User: These are the two chains, each numbered sequentially from its first residue, so the nanobody positions aren't in an antibody numbering scheme.
Target, 3-deoxy-manno-octulosonate cytidylyltransferase: MKFLGIIPARYASTRFPGKPLADMDGRPMIRRVYEQVIETVDRLYVATDDARIEAAVKAFGGEVVMTSEAHRSGTDRCHEACTKVGEEFDVVINIQGDEPFIRPQQIERLKECFSSPEVQIATLAKAFAKDGDFEATLFNPNTPKVVMNKNGDALYFSRSIIPYIRGKIHTEWLAQHVFYKHIGLYAYRADVLSKIARLPQSSLEQAESLEQLRWLENGYRIRVGITEQETIGIDTPDDMERAIAFLRSRAK
Starting nanobody: QVKLEESGGGLVQAGGSLRLSCAASGRTFSIILEGWFRQTPGKERELVAAISSNGGLIHYADSVKGRFTISRDNAKSTVYLQMNSLKPEDTAVYYCAAALKGSSPNYWGPGTQVTVSS
Where does the nanobody sit?

Expert: On a patch of the enzyme that mixes greasy and charged residues. The target's F101, I232, A243, F246 and L247 supply the greasy part. Around them lie target acids (D25, D133, D235, D239) and arginines (R27, R32, R103, R242, R250). In the starting model, the binder's L33 (CDR1) and L57 (CDR2) lie against the greasy part, and its CDR3 runs along the helix carrying R242 and F246. These structures and outcomes are all computed by a prediction model; no assay has measured binding.

User: Trial 1 is G35->P, at the end of CDR1. What does G35 do?

Expert: Very little directly: it only grazes target F246. The mutation brings a large predicted loss, and the model no longer settles on a clear way for the nanobody to bind. Proline is far more rigid than glycine, so the likely problem is strain within the binder rather than a lost contact. The starting design remains the running best.

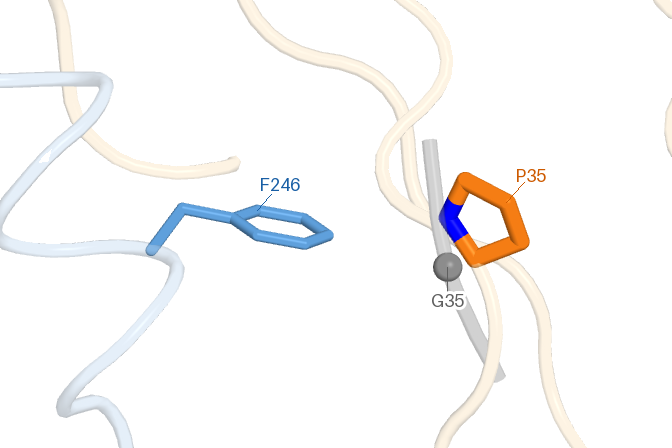
G35->P beside target F246, with the old side chain gray, the new one orange and the target residue blue. Here and below, any dashes link polar atoms that lie close in one sampled model; the discussion ignores those that don't recur across predictions.

User: Trial 2 is I58->E, in CDR2. What does I58 touch?

Expert: Only target R32, and lightly. The model gives a predicted gain, and I58->E is carried forward. E58 touches R32 no more firmly than I58 did, so the contacts explain little. One inference is that a polar side chain suits this barely engaged position better than a greasy one.

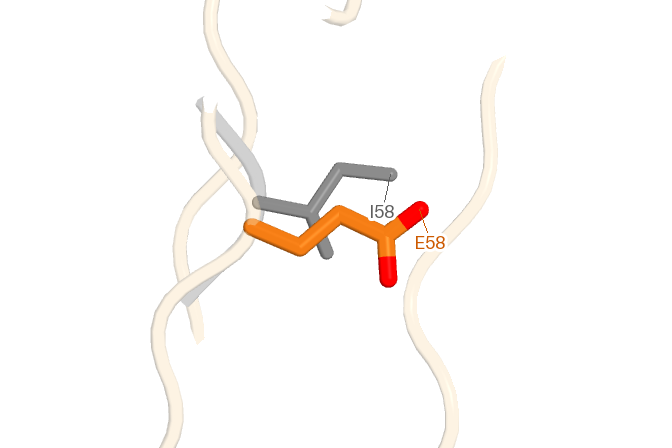
I58->E in CDR2, with no target residue close enough to be drawn.

User: Trial 3 pairs G56->W in CDR2 with S104->Y in CDR3. What are the old residues doing?

Expert: G56 makes a backbone hydrogen bond to target Q36, while S104 lies lightly against target R242. Together the mutations give a large predicted loss, so the running best keeps G56 and S104. W56 does find new neighbors, target F101, I102 and R103, and Y104 forms a backbone hydrogen bond to R242. But the G56 bond to Q36 goes, and nearby N54 loses its backbone hydrogen bond to R103. Perhaps the big tryptophan disturbs the loop, though this pair can't separate the two effects.

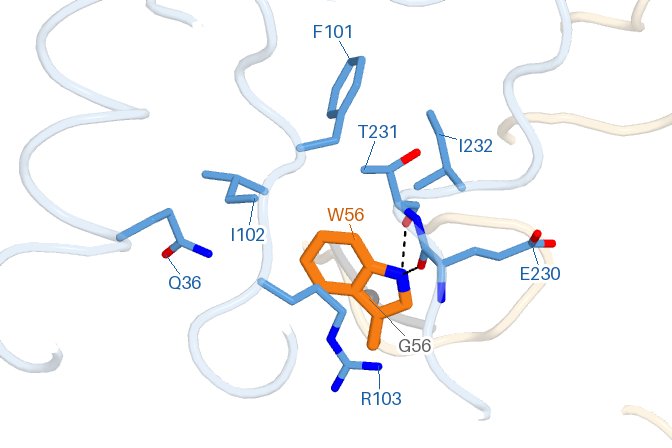
G56->W with target Q36, F101, I102, R103, E230, T231 and I232.

User: Trial 4 has three mutations: R27->V in CDR1, and A99->Y and L100->Y in CDR3. What is at stake?

Expert: R27 has no lasting contact in the running best. A99 rests on target F246, and L100 makes a backbone hydrogen bond to target R242. The result is a large predicted loss, with no dependable placement for any of the new residues, and the running best is unchanged. Two bulky tyrosines side by side may crowd CDR3, but the blame can't be divided among the three.

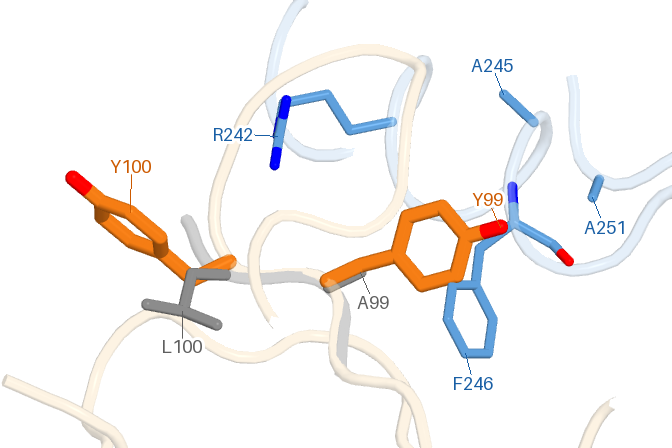
A99->Y and L100->Y near target R242, A245, F246 and A251.

User: Trial 5 combines L57->W in CDR2 with A99->L in CDR3. What do they replace?

Expert: L57 packs against target R32, F101 and L247, and A99 against F246. This time there is a predicted gain, and both mutations join the running best. W57 now covers target M24, F101 and L247, while L99 reaches R242 and A243 as well as F246. N54 pays a price, losing hydrogen bonds to F101 and R103. Larger greasy side chains probably suit this greasy surface, but the pair was tried together, so neither earns the credit alone.

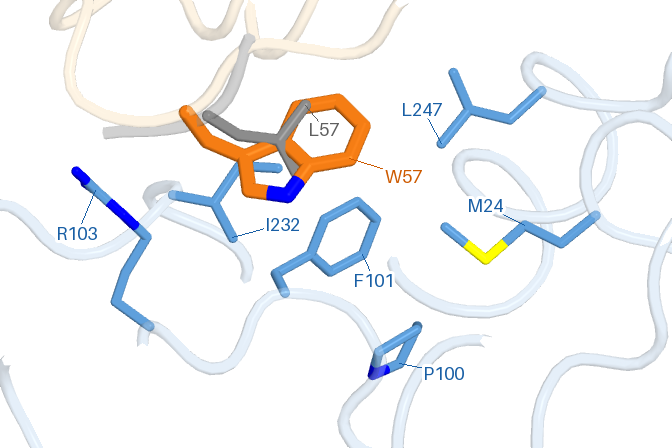
L57->W with target M24, P100, F101, R103, I232 and L247.

User: Trial 6 changes S53->G in CDR2, plus S103->E and S104->P in CDR3. What do the serines do?

Expert: S53 and S103 have no steady contact with the target; S104 has a backbone hydrogen bond to target R242. The model sees no predicted change worth the name, so the running best stays put. E103 picks up a backbone hydrogen bond to R242 and P104 packs against that same arginine, while L33 and S52 both lose their packing on target I232. Gains and losses may simply offset each other.

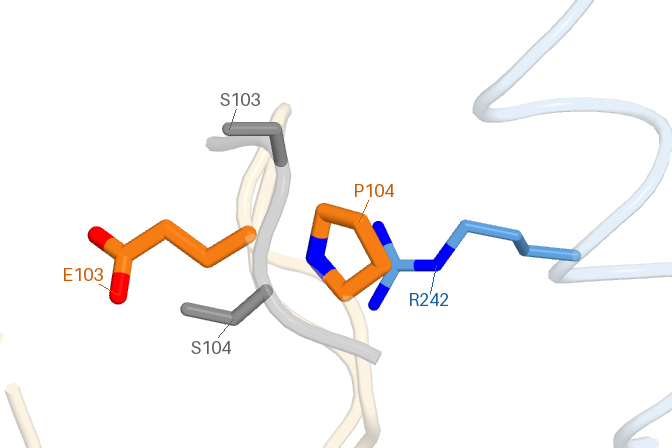
S103->E and S104->P beside target R242.

User: Trial 7 is I32->F in CDR1 with G102->N and N106->R in CDR3. What do those positions hold?

Expert: I32 packs on target I232, I234 and D239. G102 makes backbone hydrogen bonds to D239 and R242, and N106 lightly touches R242 and F246. The trio brings a large predicted loss, leaving no credible bound arrangement, and is dropped. R106 would put a positive charge near the target's own R242, which is a plausible source of trouble, but I32->F and G102->N could matter just as much.

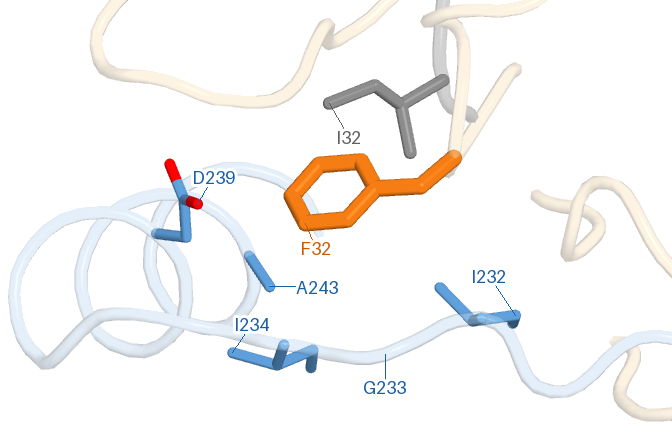
I32->F with target I232, G233, I234, D239 and A243.

User: Trial 8 makes L33->N in CDR1, and A97->K and L100->I in CDR3. What did the old side chains offer?

Expert: L33 is in the thick of the greasy patch, against target I232, A243, F246 and L247. A97 sits on F246, and L100 again contributes a backbone hydrogen bond to R242. Here too the model predicts a large loss and no convincing pose, so the running best stands. Polar N33 and charged K97 both face greasy surroundings, a likely mismatch, though the trial doesn't say which one costs more.

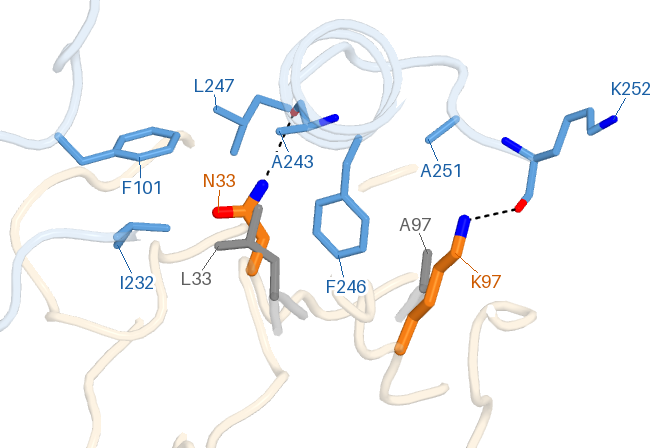
L33->N and A97->K with target F101, I232, A243, F246, L247, A251 and K252.

User: Trial 9 returns to S103->E and S104->P, now leaving S53 alone. Is anything different at the start?

Expert: No, the running best is the same as in trial 6: S103 free of steady contact, S104 bonded through its backbone to target R242. Without S53->G, the pair gives a predicted loss and isn't kept. E103 and P104 now only skim R242, and G102 loses its backbone hydrogen bond to that residue. Proline has no backbone N-H to donate, which may weaken this stretch. The comparison with trial 6 also hints that G53 helps a little in this setting.

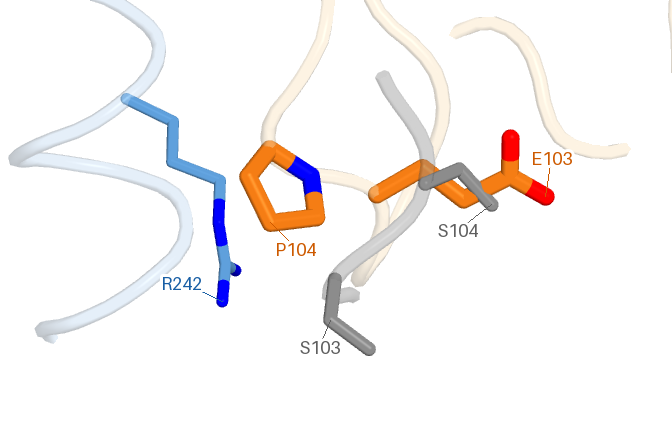
S103->E and S104->P beside target R242.

User: Trial 10 has W57->F and E58->I in CDR2, with K101->S in CDR3. What does each start with?

Expert: W57 packs on target M24, F101 and L247. E58 has no steady contact, and K101 lightly brushes G233, D235, D239 and R242. There is a predicted loss, so W57, E58 and K101 stay. F57 keeps all of W57's partners and adds R32, so lost packing at 57 isn't an obvious cause. Putting isoleucine back at 58 fits the loss, given trial 2, and S101 gives up a positive charge near two target acids. Either could contribute.

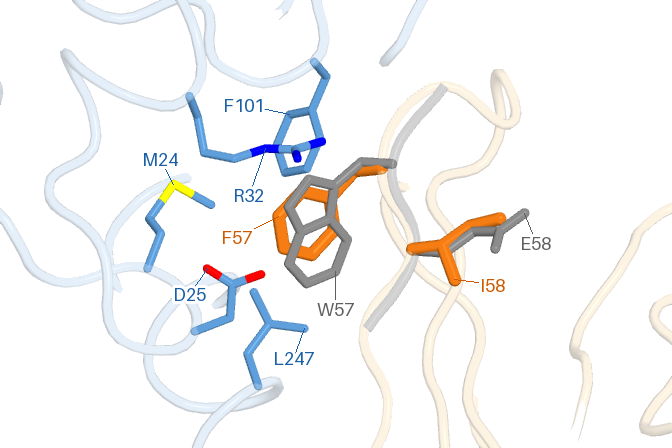
W57->F and E58->I with target M24, D25, R32, F101 and L247.

User: Trial 11 joins S53->G and E58->T in CDR2 with S103->E in CDR3. Do any of these residues hold the target?

Expert: None does so steadily. Even so, the model returns a predicted gain, and all three mutations enter the running best. G53 and T58 still make no steady contact, and E103 only grazes target R242. Backbone hydrogen bonds to R242 from L100, G102 and S104 actually disappear, so the contacts don't explain the improvement. T58 does keep position 58 polar, and S104 stays serine here, unlike in trials 6 and 9.

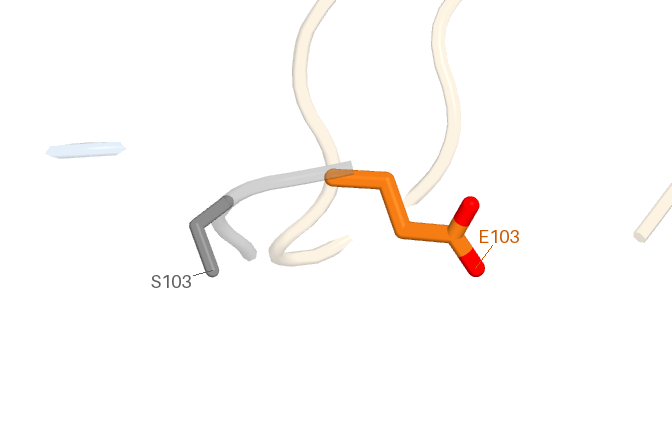
S103->E in CDR3, with no target residue close enough to be drawn.

User: Trial 12 is G56->V, on its own. What is G56 doing now?

Expert: It makes a backbone hydrogen bond to target R103. The single mutation causes a large predicted loss, so glycine stays. V56 packs on R103, but the hydrogen bond is gone. Farther away, L33 leaves I232, E44 leaves R250 and L47 leaves D25. Any side chain beyond glycine's hydrogen may be too large here, which would also fit W56 in trial 3.

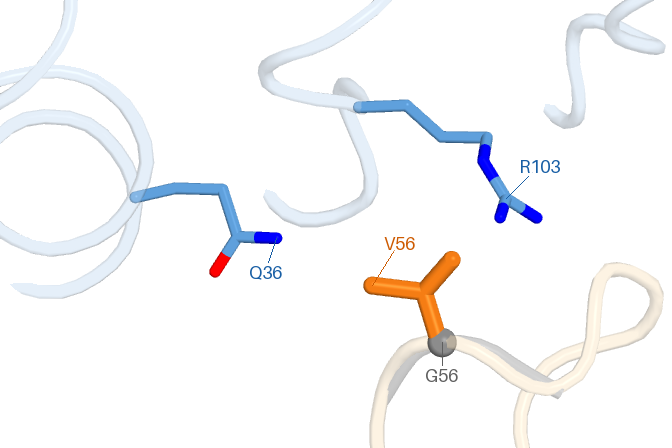
G56->V with target Q36 and R103.

User: Trial 13 is L33->R in CDR1, S52->P in CDR2 and L100->F in CDR3. What do they put at risk?

Expert: L33 still packs on target I232, A243, F246 and L247. S52 packs on I232, and L100 barely meets D239. The set brings a large predicted loss with no settled pose, and the running best holds. A charged arginine in L33's greasy surroundings is the plainest suspect, in line with N33 in trial 8, but P52 and F100 aren't cleared.

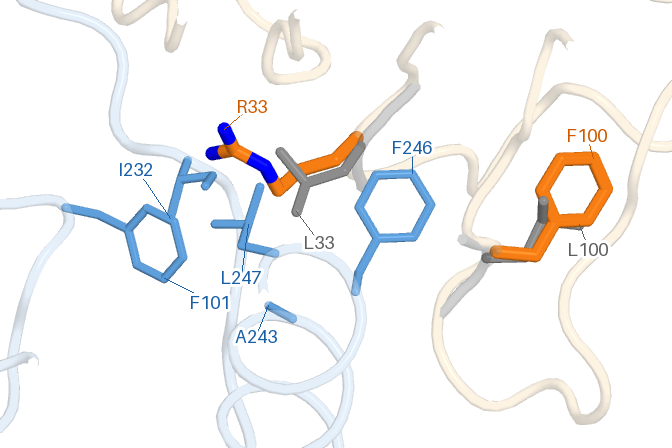
L33->R and L100->F with target F101, I232, A243, F246 and L247.

User: Trial 14 is A97->G alone, in CDR3. What does A97 contribute?

Expert: It packs on target F246. Removing its small side chain makes no real predicted difference, so A97 is kept by default. G97 hardly reaches F246, yet L33, F37 and L99 also pack there, which may be why so small a loss goes unnoticed.

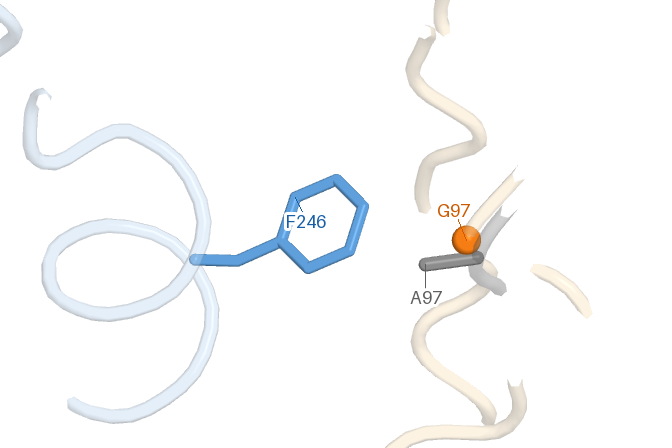
A97->G beside target F246.

User: Trial 15 pairs S52->N in CDR2 with G102->L in CDR3. What are their roles?

Expert: S52 packs on target I232, and G102 makes a backbone hydrogen bond to D239. Another large predicted loss follows, with no pose to trust, and neither mutation is kept. Leucine is much bulkier than glycine and may not fit where G102 lies close to the target, but N52 changed at the same time.

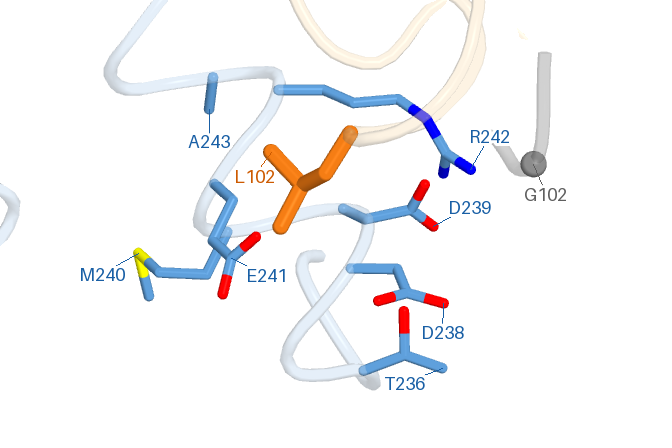
G102->L with target T236, D238, D239, M240, E241, R242 and A243.

User: Trial 16 is A50->F in CDR2 with L100->V and G102->S in CDR3. What do these three touch?

Expert: A50 lightly touches target F246 and L247, L100 barely meets D239, and G102 holds its backbone hydrogen bond to D239. The outcome is a large predicted loss, and the running best is unchanged. S102 keeps the bond to D239, V100 gains one to R242, and F50 packs on L247, so the local contacts look sound. But L33, E44 and L47 lose the same partners as in trial 12. Bulky F50 may force that shift, though the trial doesn't isolate it.

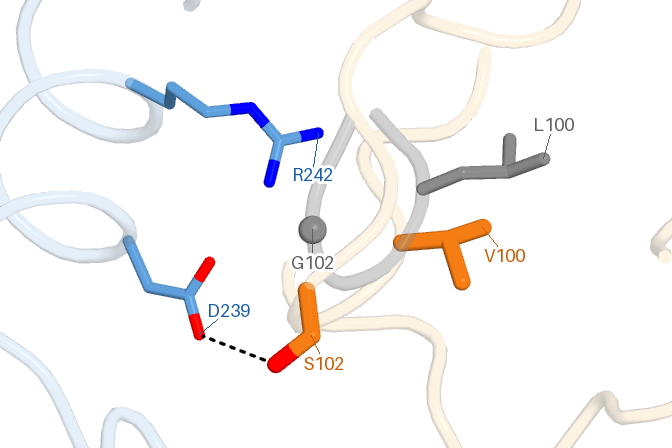
L100->V and G102->S with target D239 and R242.

User: That is the last trial. Which design comes out on top?

Expert: The one from trial 11, carrying S53->G, L57->W, I58->T, A99->L and S103->E relative to the start. Over the starting design it shows a large predicted gain, though the model is only moderately confident in its interface.
Final nanobody: QVKLEESGGGLVQAGGSLRLSCAASGRTFSIILEGWFRQTPGKERELVAAISGNGGWTHYADSVKGRFTISRDNAKSTVYLQMNSLKPEDTAVYYCAALLKGESPNYWGPGTQVTVSS

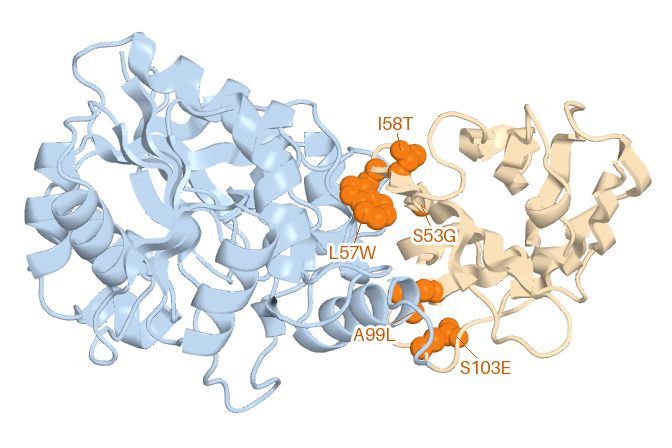
The whole final complex, with the target pale blue, the binder pale orange and the side chains that differ from the start as orange spheres.

User: What does this target want from a binder?

Expert: The predictions favor a greasy core. L33 should stay greasy: asparagine and arginine there both appear in heavily losing sets. Position 57 calls for a large greasy side chain, with tryptophan in the best design and phenylalanine not ruled out. Position 99 seems to suit leucine, while tyrosine came only in a losing set. A97 tolerates glycine, but lysine there is a doubtful choice.

Around that core, small residues matter. G56 is the clearest case, since valine alone is costly. G102 is best left as glycine, because asparagine, leucine and serine all came in losing sets, though never alone. Leave L100 as well: tyrosine, isoleucine, phenylalanine and valine fared no better, again always in company.

At the edge, position 58 favors a polar residue over isoleucine. N54 and H59 are worth keeping for their polar contacts in the final model, with target T231 and D25 respectively, though neither was varied. Avoid proline at 35, and be wary of it at 52 and 104. Above all, a new contact isn't proof of a better binder: W56, V56 and F50 all gained packing in designs predicted to be much worse.